# Replacing residues in a minibinder against an Mrr domain protein

The target is a restriction endonuclease type IV Mrr domain-containing protein from Thermoprotei, possibly one domain of it.

Target sequence: MVWTWTARKIAKLIRENGVLGKIASLYVASGHAVTLNVKVGEHRVDIVASKDNVKYAIKTHLTSNPVTPKEVEEIANASSKFNAKPTLLIYGSAKIPEETLSKAKELGVKLKRVRKITLTPH

Starting binder: MSERVKYMFEVMVGVAEFLDDPDEVVTISKVLFKRLLKQNPGYSRRDLRNSLATALRRYARKNPEKKKVVDAVLKELN

Computed backbone of the complex, before any changes:
Amino acid sequence: MVWTWTARKIAKLIRENGVLGKIASLYVASGHAVTLNVKVGEHRVDIVASKDNVKYAIKTHLTSNPVTPKEVEEIANASSKFNAKPTLLIYGSAKIPEETLSKAKELGVKLKRVRKITLTPH
Amino acid sequence: MSERVKYMFEVMVGVAEFLDDPDEVVTISKVLFKRLLKQNPGYSRRDLRNSLATALRRYARKNPEKKKVVDAVLKELN
Repeated sequence: MVWTWTARKIAKLIRENGVLGKIASLYVASGHAVTLNVKVGEHRVDIVASKDNVKYAIKTHLTSNPVTPKEVEEIANASSKFNAKPTLLIYGSAKIPEETLSKAKELGVKLKRVRKITLTPH
Repeated sequence: MSERVKYMFEVMVGVAEFLDDPDEVVTISKVLFKRLLKQNPGYSRRDLRNSLATALRRYARKNPEKKKVVDAVLKELN
């Protein structure tokens, strides 16, 4: 049996933190240090990920509803308090309307799509 | 093969060992393999994939219950 701290952390994130943990495990697998549910002042972000002295503030879009410009504004505002690069992560196939794309470009928010990690239901 | 590559192979085997859902293992393994490639530009993708396949197949021979997971990873990385 060959275990590393990294493999153990990935598995723990996936098993213990729902969809947020599955998303965070992708950042860990790519070499980031992650913290979940981070609060800075009055702002809360779902994941803070850091690698090579660059910090990312991440909010997740977990529903099938279209991605809104308000969500983009929220992560932009929160990230400025963290000195972090803002990312709105779309988990699944939710549509991104043109107005949302325009707002993300205006505010410098990265839109990132991640396919759903399927858990076998029991 | 470098110690850095061997370490990443150990991580990838560990993910296959600890997780049971093939879709989860495949998803994570894709990210790990991309990182492996990026961190080791002196190796070809084919050489790294083939060496990883040897490690994963060796693991599956010792752990037959993991053959389904290992096969799914190898299919995805082919």

Every structure here is computed, and all binding outcomes are inferred from those structures, never measured.

## Trial 1: valine 31 to alanine

Val31, in the binder's second helix, rests against target Ala29 and Ser30. What happens with alanine?

Prediction: The replacement is predicted to weaken binding relative to the parent, the best design so far. No reliable bound arrangement emerges, suggesting that valine's branches fill space alanine cannot.

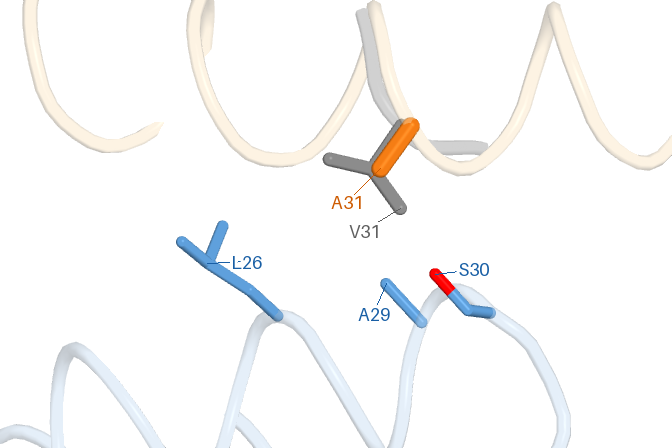
Valine 31 to alanine near target Ala29 and Ser30, with the old side chain gray, the new orange and the target blue. In every panel, a dashed line is a polar contact in that particular model; a bond that most other predictions lack is treated as absent in the text.

## Trial 2: phenylalanine 18 to leucine

In the binder's first helix, Phe18 touches target Trp3 and Ala11, and its backbone hydrogen-bonds to target Arg15. How does leucine compare?

Prediction: This design is predicted to bind far better and becomes the parent. Leu18 loses the hydrogen bond but keeps both other contacts and adds target Ala7 and Arg8. It probably fits this helical surface more closely than a flat ring.

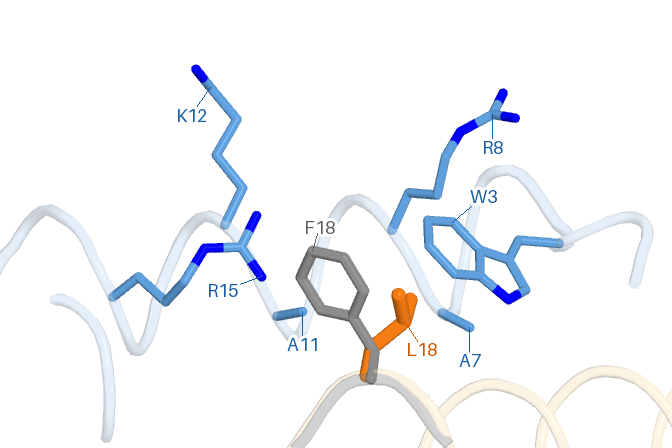
Phenylalanine 18 to leucine near target Trp3, Ala7, Arg8 and Ala11.

## Trial 3: leucine 19 to threonine

The binder's loop residue Leu19 lies against target Ala11 and Ile14. What does threonine do there?

Prediction: It is predicted to impair binding. Thr19 makes no lasting contact, and the binder sits differently. Its hydroxyl likely suits this nonpolar patch poorly.

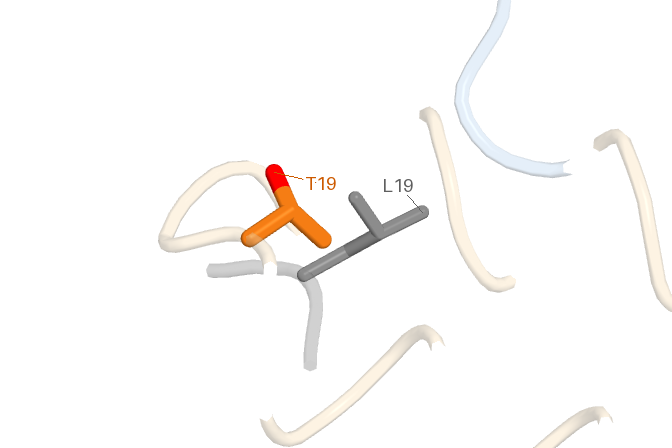
Leucine 19 to threonine in the binder.

## Trial 4: aspartate 21 to glycine

Asp21, in the same binder loop, touches target Leu119. What follows from removing its side chain?

Prediction: Binding is predicted to weaken sharply. Gly21 loses the contact, although binder Asp23 and Glu24 gain contacts with target Thr118 and Leu119, respectively. The contacts hardly explain such a drop; aspartate may stabilize the start of the second helix.

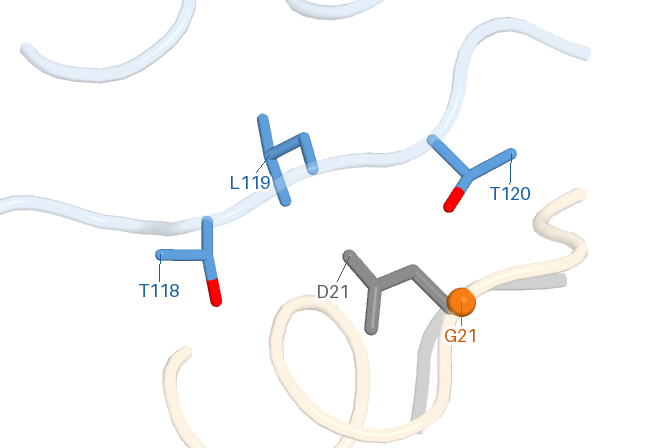
Aspartate 21 to glycine near target Thr118, Leu119 and Thr120.

## Trial 5: glycine 14 to threonine

Gly14, in the binder's first helix, only grazes target Ala7. How does adding a side chain affect things?

Prediction: The variant is predicted to bind far worse. Thr14 presses against target Thr4 and Ala7, while binder Arg35 loses target Gly31. Glycine probably permits a close approach that threonine obstructs.

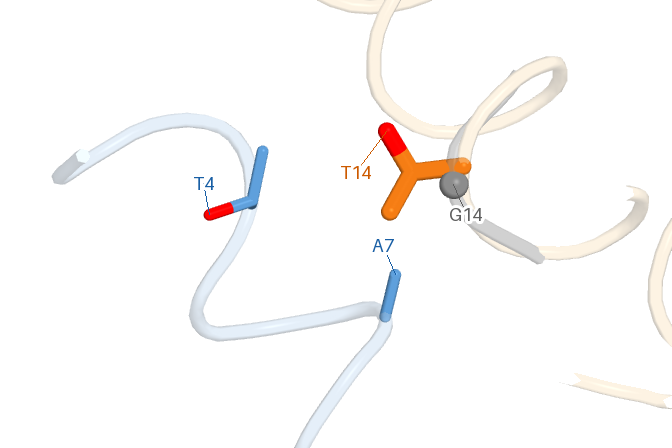
Glycine 14 to threonine near target Thr4 and Ala7.

## Trial 6: valine 11 to glutamate

Val11, in the binder's first helix, contacts target Thr4 and Thr6. What difference does a charge make?

Prediction: Predicted binding is about the same, so the parent stays. Glu11 keeps both contacts and hydrogen-bonds to target Thr6, while binder Ile28 loses target Ile14. The cost of shedding water from the charge may offset the bond.

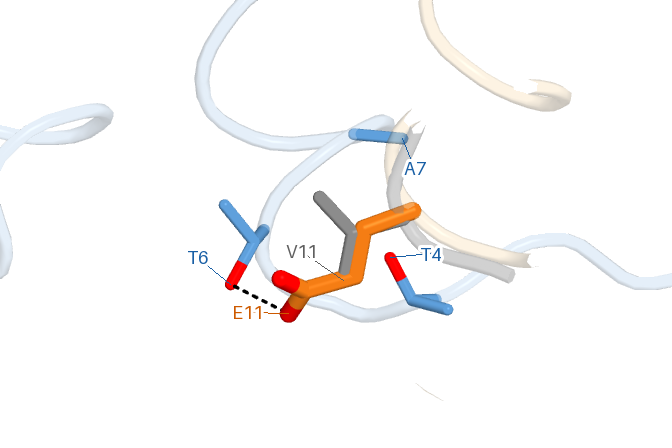
Valine 11 to glutamate near target Thr4 and Thr6.

## Trial 7: arginine 35 to phenylalanine

From the binder's second helix, Arg35 hydrogen-bonds to the backbone of target Ala29 and touches target Ser30 and Gly31. How does an aromatic ring fare?

Prediction: The replacement is predicted to impair binding severely. The binder repositions, with Phe35 against target Trp3. Arginine's reach and polar tip likely suit the exposed backbone at the end of the target helix.

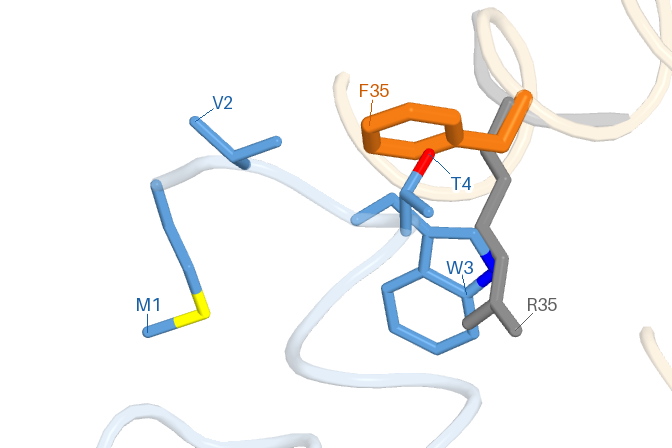
Arginine 35 to phenylalanine, with target Met1, Val2, Trp3 and Thr4.

## Trial 8: valine 11 to serine

The parent's Val11 still sits against target Thr4 and Thr6. What does serine bring?

Prediction: Serine is predicted to strengthen binding, and this design becomes the parent. Ser11 hydrogen-bonds to target Thr4 and still touches Thr6. Binder Tyr7 gains a hydrogen bond to the Thr6 backbone and binder Val15 reaches target Ile10, though binder Leu18 and Ile28 lose some contacts. A small, neutral hydroxyl probably matches these threonines better than valine or glutamate.

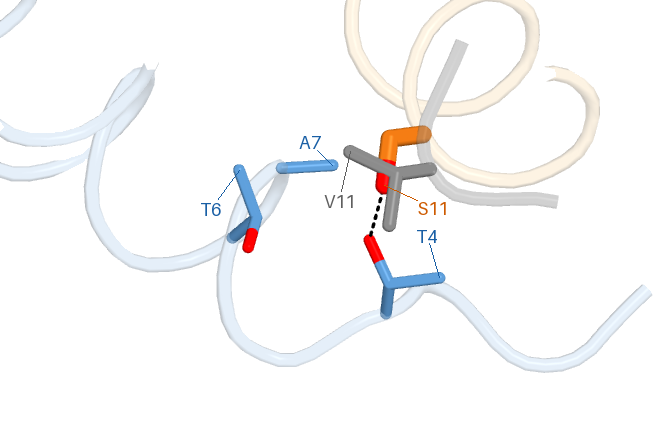
Valine 11 to serine near target Thr4 and Thr6.

## Trial 9: glutamate 76 to alanine

Glu76, in the binder's fourth helix, has no consistent target contact. Does its charge matter?

Prediction: Little change in binding is predicted, and the parent stands. Ala76 also stays clear of the target, which probably explains this despite some shifted contacts elsewhere.

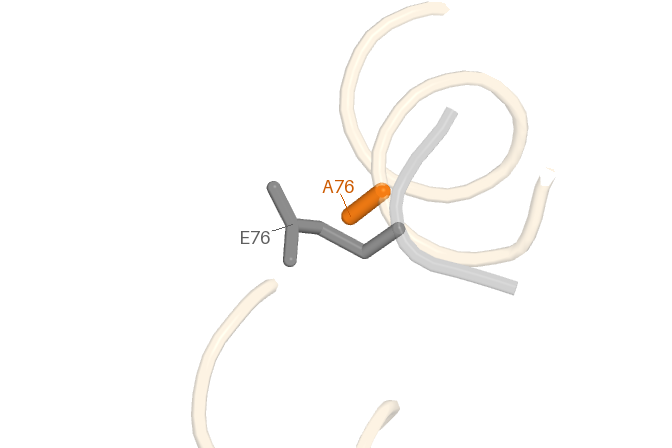
Glutamate 76 to alanine in the binder.

## Trial 10: glutamate 24 to aspartate

Glu24, in the binder's second helix, forms a salt bridge with target Lys22 and touches target Thr118. What does a shorter acid do?

Prediction: The variant is predicted to bind about as well, and is not carried forward. Asp24 loses Thr118 but keeps the salt bridge, suggesting that either acid can reach the flexible lysine.

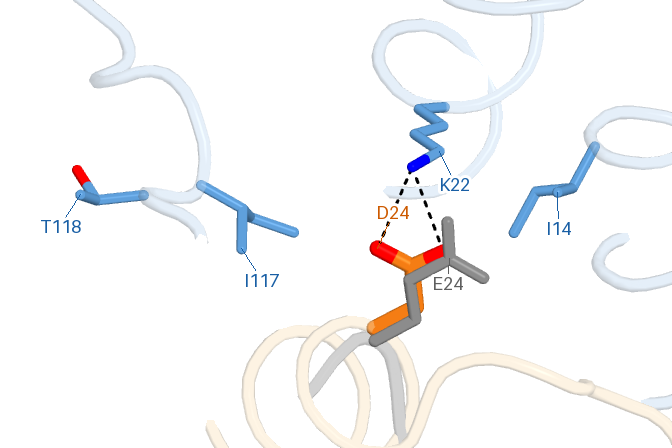
Glutamate 24 to aspartate near target Lys22 and Thr118.

## Trial 11: glutamate 3 to arginine

Early in the binder's first helix, Glu3 makes no regular target contact. What comes of reversing its charge?

Prediction: Predicted binding holds level, leaving the parent in place. Arg3 finds no partner either, so charge here seems unimportant.

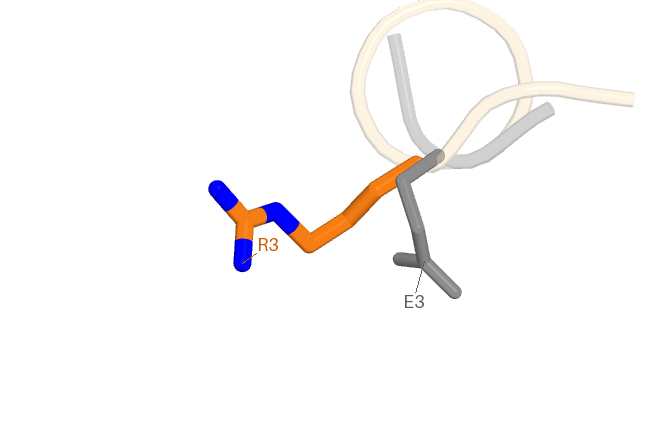
Glutamate 3 to arginine in the binder.

## Trial 12: valine 13 to alanine

Val13, in the binder's first helix, touches target Met1. How does trimming it turn out?

Prediction: No appreciable effect on binding is predicted, and valine stays. Ala13 still reaches Met1, so the extra bulk appears dispensable.

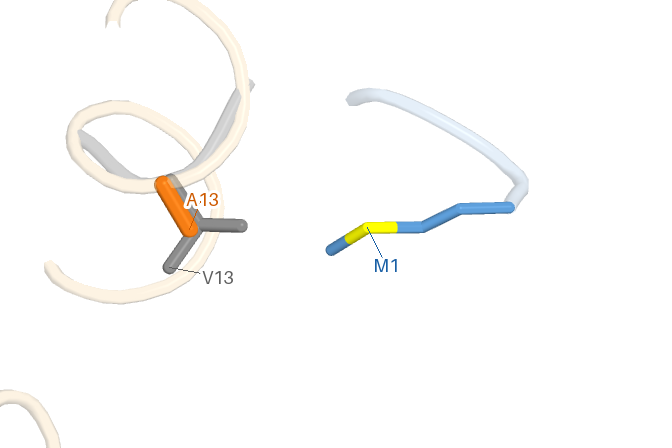
Valine 13 to alanine near target Met1.

## Trial 13: leucine 19 to valine

Binder Leu19 covers target Ala11 and Ile14. What happens with a smaller hydrocarbon?

Prediction: Valine is predicted to bind comparably, so leucine remains. Val19 keeps both contacts. Similarly shaped threonine lost them in an earlier parent, suggesting that nonpolar character matters more than length.

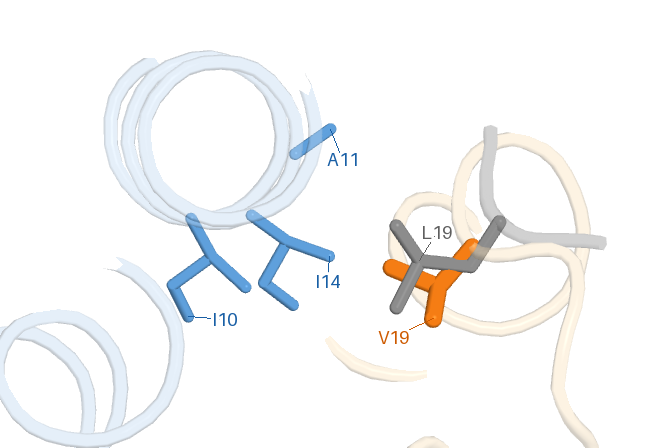
Leucine 19 to valine near target Ile10, Ala11 and Ile14.

## Trial 14: leucine 32 to phenylalanine

Leu32, in the binder's second helix, leans on target Ala29. What does enlarging it do?

Prediction: Binding is predicted to stay much the same, and the parent is kept. Phe32 adds target Thr6 and Ile10, while binder Ser11 loses Thr6. The ring seems to fit, trading contacts without net benefit.

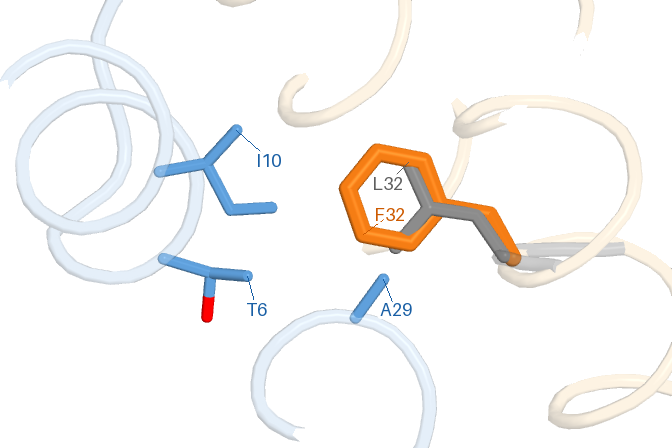
Leucine 32 to phenylalanine near target Thr6, Ile10 and Ala29.

## Trial 15: leucine 32 to alanine

What if binder Leu32, still against target Ala29, shrinks instead?

Prediction: This is predicted to weaken binding greatly, and no dependable placement is found. Since leucine and phenylalanine both serve, nonpolar bulk probably supports the interface or the binder's own fold.

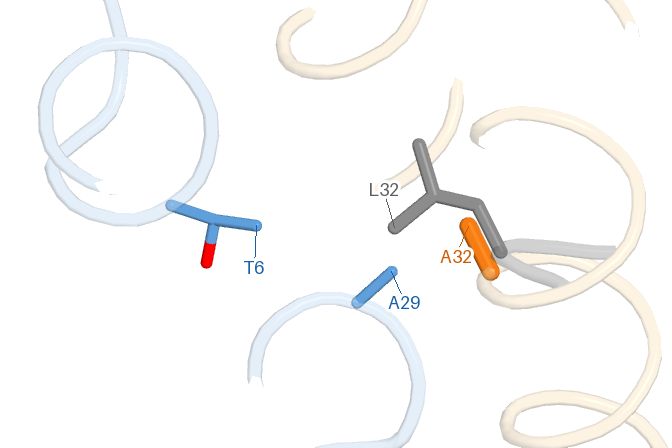
Leucine 32 to alanine near target Thr6 and Ala29.

## Trial 16: tyrosine 7 to aspartate

Tyr7, in the binder's first helix, touches target Thr4 and Thr6 and hydrogen-bonds to Thr6, including its backbone. How does aspartate compare?

Prediction: The design is predicted to bind similarly, so tyrosine stays. Asp7 merely brushes Thr4, and binder Ser11 loses target Thr6. The contacts do not explain why these losses cost so little.

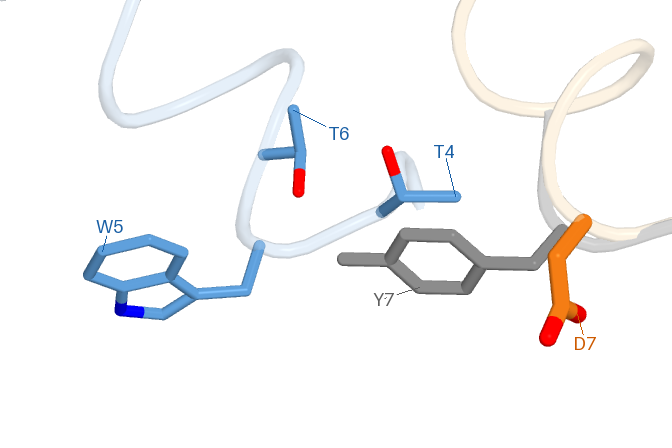
Tyrosine 7 to aspartate near target Thr4, Trp5 and Thr6.

## Trial 17: isoleucine 28 to arginine

Ile28, in the binder's second helix, meets target Ile10. What effect does arginine have?

Prediction: Much worse binding is predicted. The binder shifts, and Arg28 hydrogen-bonds to the backbone of target Ala29 and touches target Ser30. The nonpolar patch around Ile10 likely disfavors a charge.

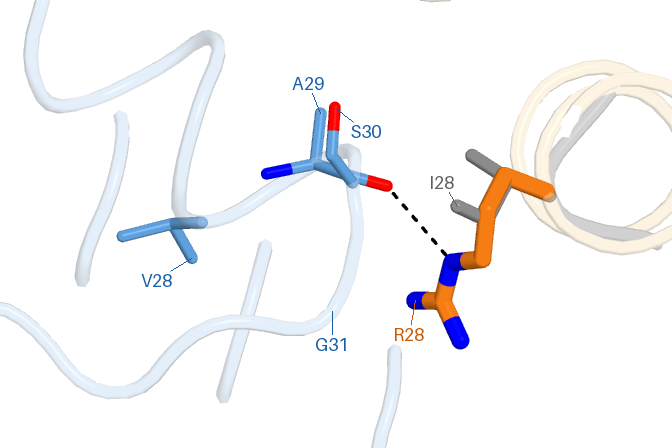
Isoleucine 28 to arginine, with target Val28, Ala29, Ser30 and Gly31.

## Trial 18: aspartate 21 to valine

In this parent, binder Asp21 only skims target Thr118 and Leu119. How does valine do?

Prediction: It is predicted to impair binding heavily, leaving no convincing bound arrangement. Such faint contacts cannot readily explain this. With glycine also faring badly, aspartate plausibly caps the second helix or shapes the loop.

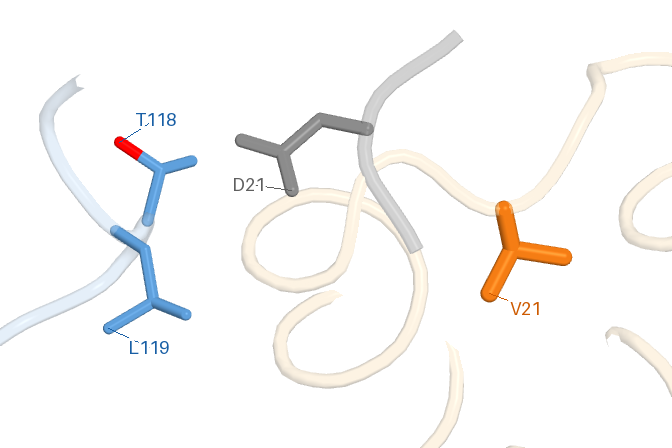
Aspartate 21 to valine near target Thr118 and Leu119.

## Trial 19: isoleucine 28 to phenylalanine

Binder Ile28 rests on target Ile10. What does a ring change?

Prediction: Predicted binding barely moves, and isoleucine is retained. Phe28 keeps Ile10 and adds target Ile14, Ser25 and Leu26, while binder Ser11 loses target Thr6. The patch apparently accepts a larger nonpolar group without rewarding it.

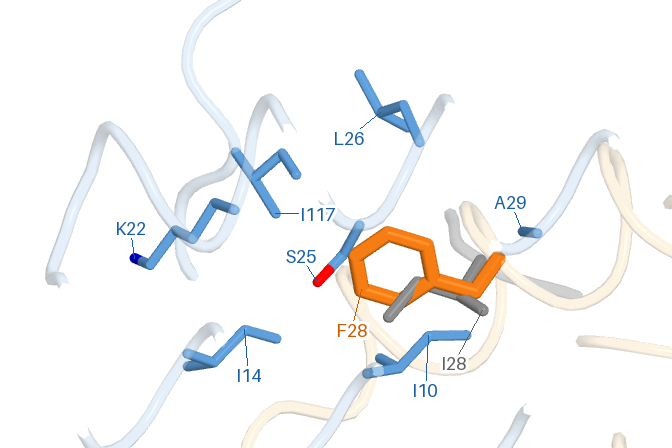
Isoleucine 28 to phenylalanine near target Ile10, Ile14, Ser25 and Leu26.

## The resulting design

The best design carries phenylalanine 18 to leucine and valine 11 to serine. It is predicted to bind far better than the start, with a confidently modelled interface.

Final binder: MSERVKYMFESMVGVAELLDDPDEVVTISKVLFKRLLKQNPGYSRRDLRNSLATALRRYARKNPEKKKVVDAVLKELN

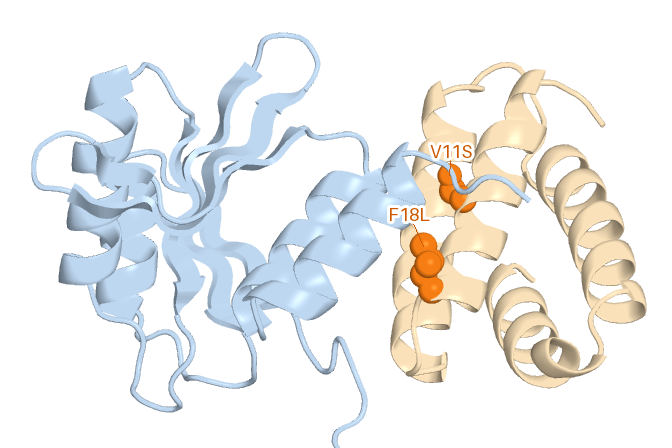
The final complex, with the target pale blue, the binder pale orange and the changed side chains as orange spheres.

## What this target wants from a binder

The predictions favor a nonpolar center built from the binder's first two helices and their connecting loop. That means leucine at 18 against target Trp3, Ala7 and Ala11, leucine or valine at 19 against target Ala11 and Ile14, and isoleucine or phenylalanine at 28 against target Ile10. Beside target Ala29, they favor valine at binder position 31 and leucine or phenylalanine at 32.

Around that center, they favor binder Ser11 by target Thr4 and Thr6, Gly14 facing target Ala7, Asp21 in the loop, and Arg35 by target Ser30 and Gly31. Either acid serves at binder position 24, opposite target Lys22, and positions 3, 7, 13 and 76 tolerate the replacements tried.

The predictions argue against polar or charged groups at binder positions 19 and 28, alanine at 31 or 32, added bulk at 14, a ring at 18 or 35, and giving up Asp21. Extra contacts alone do not reliably improve predicted binding.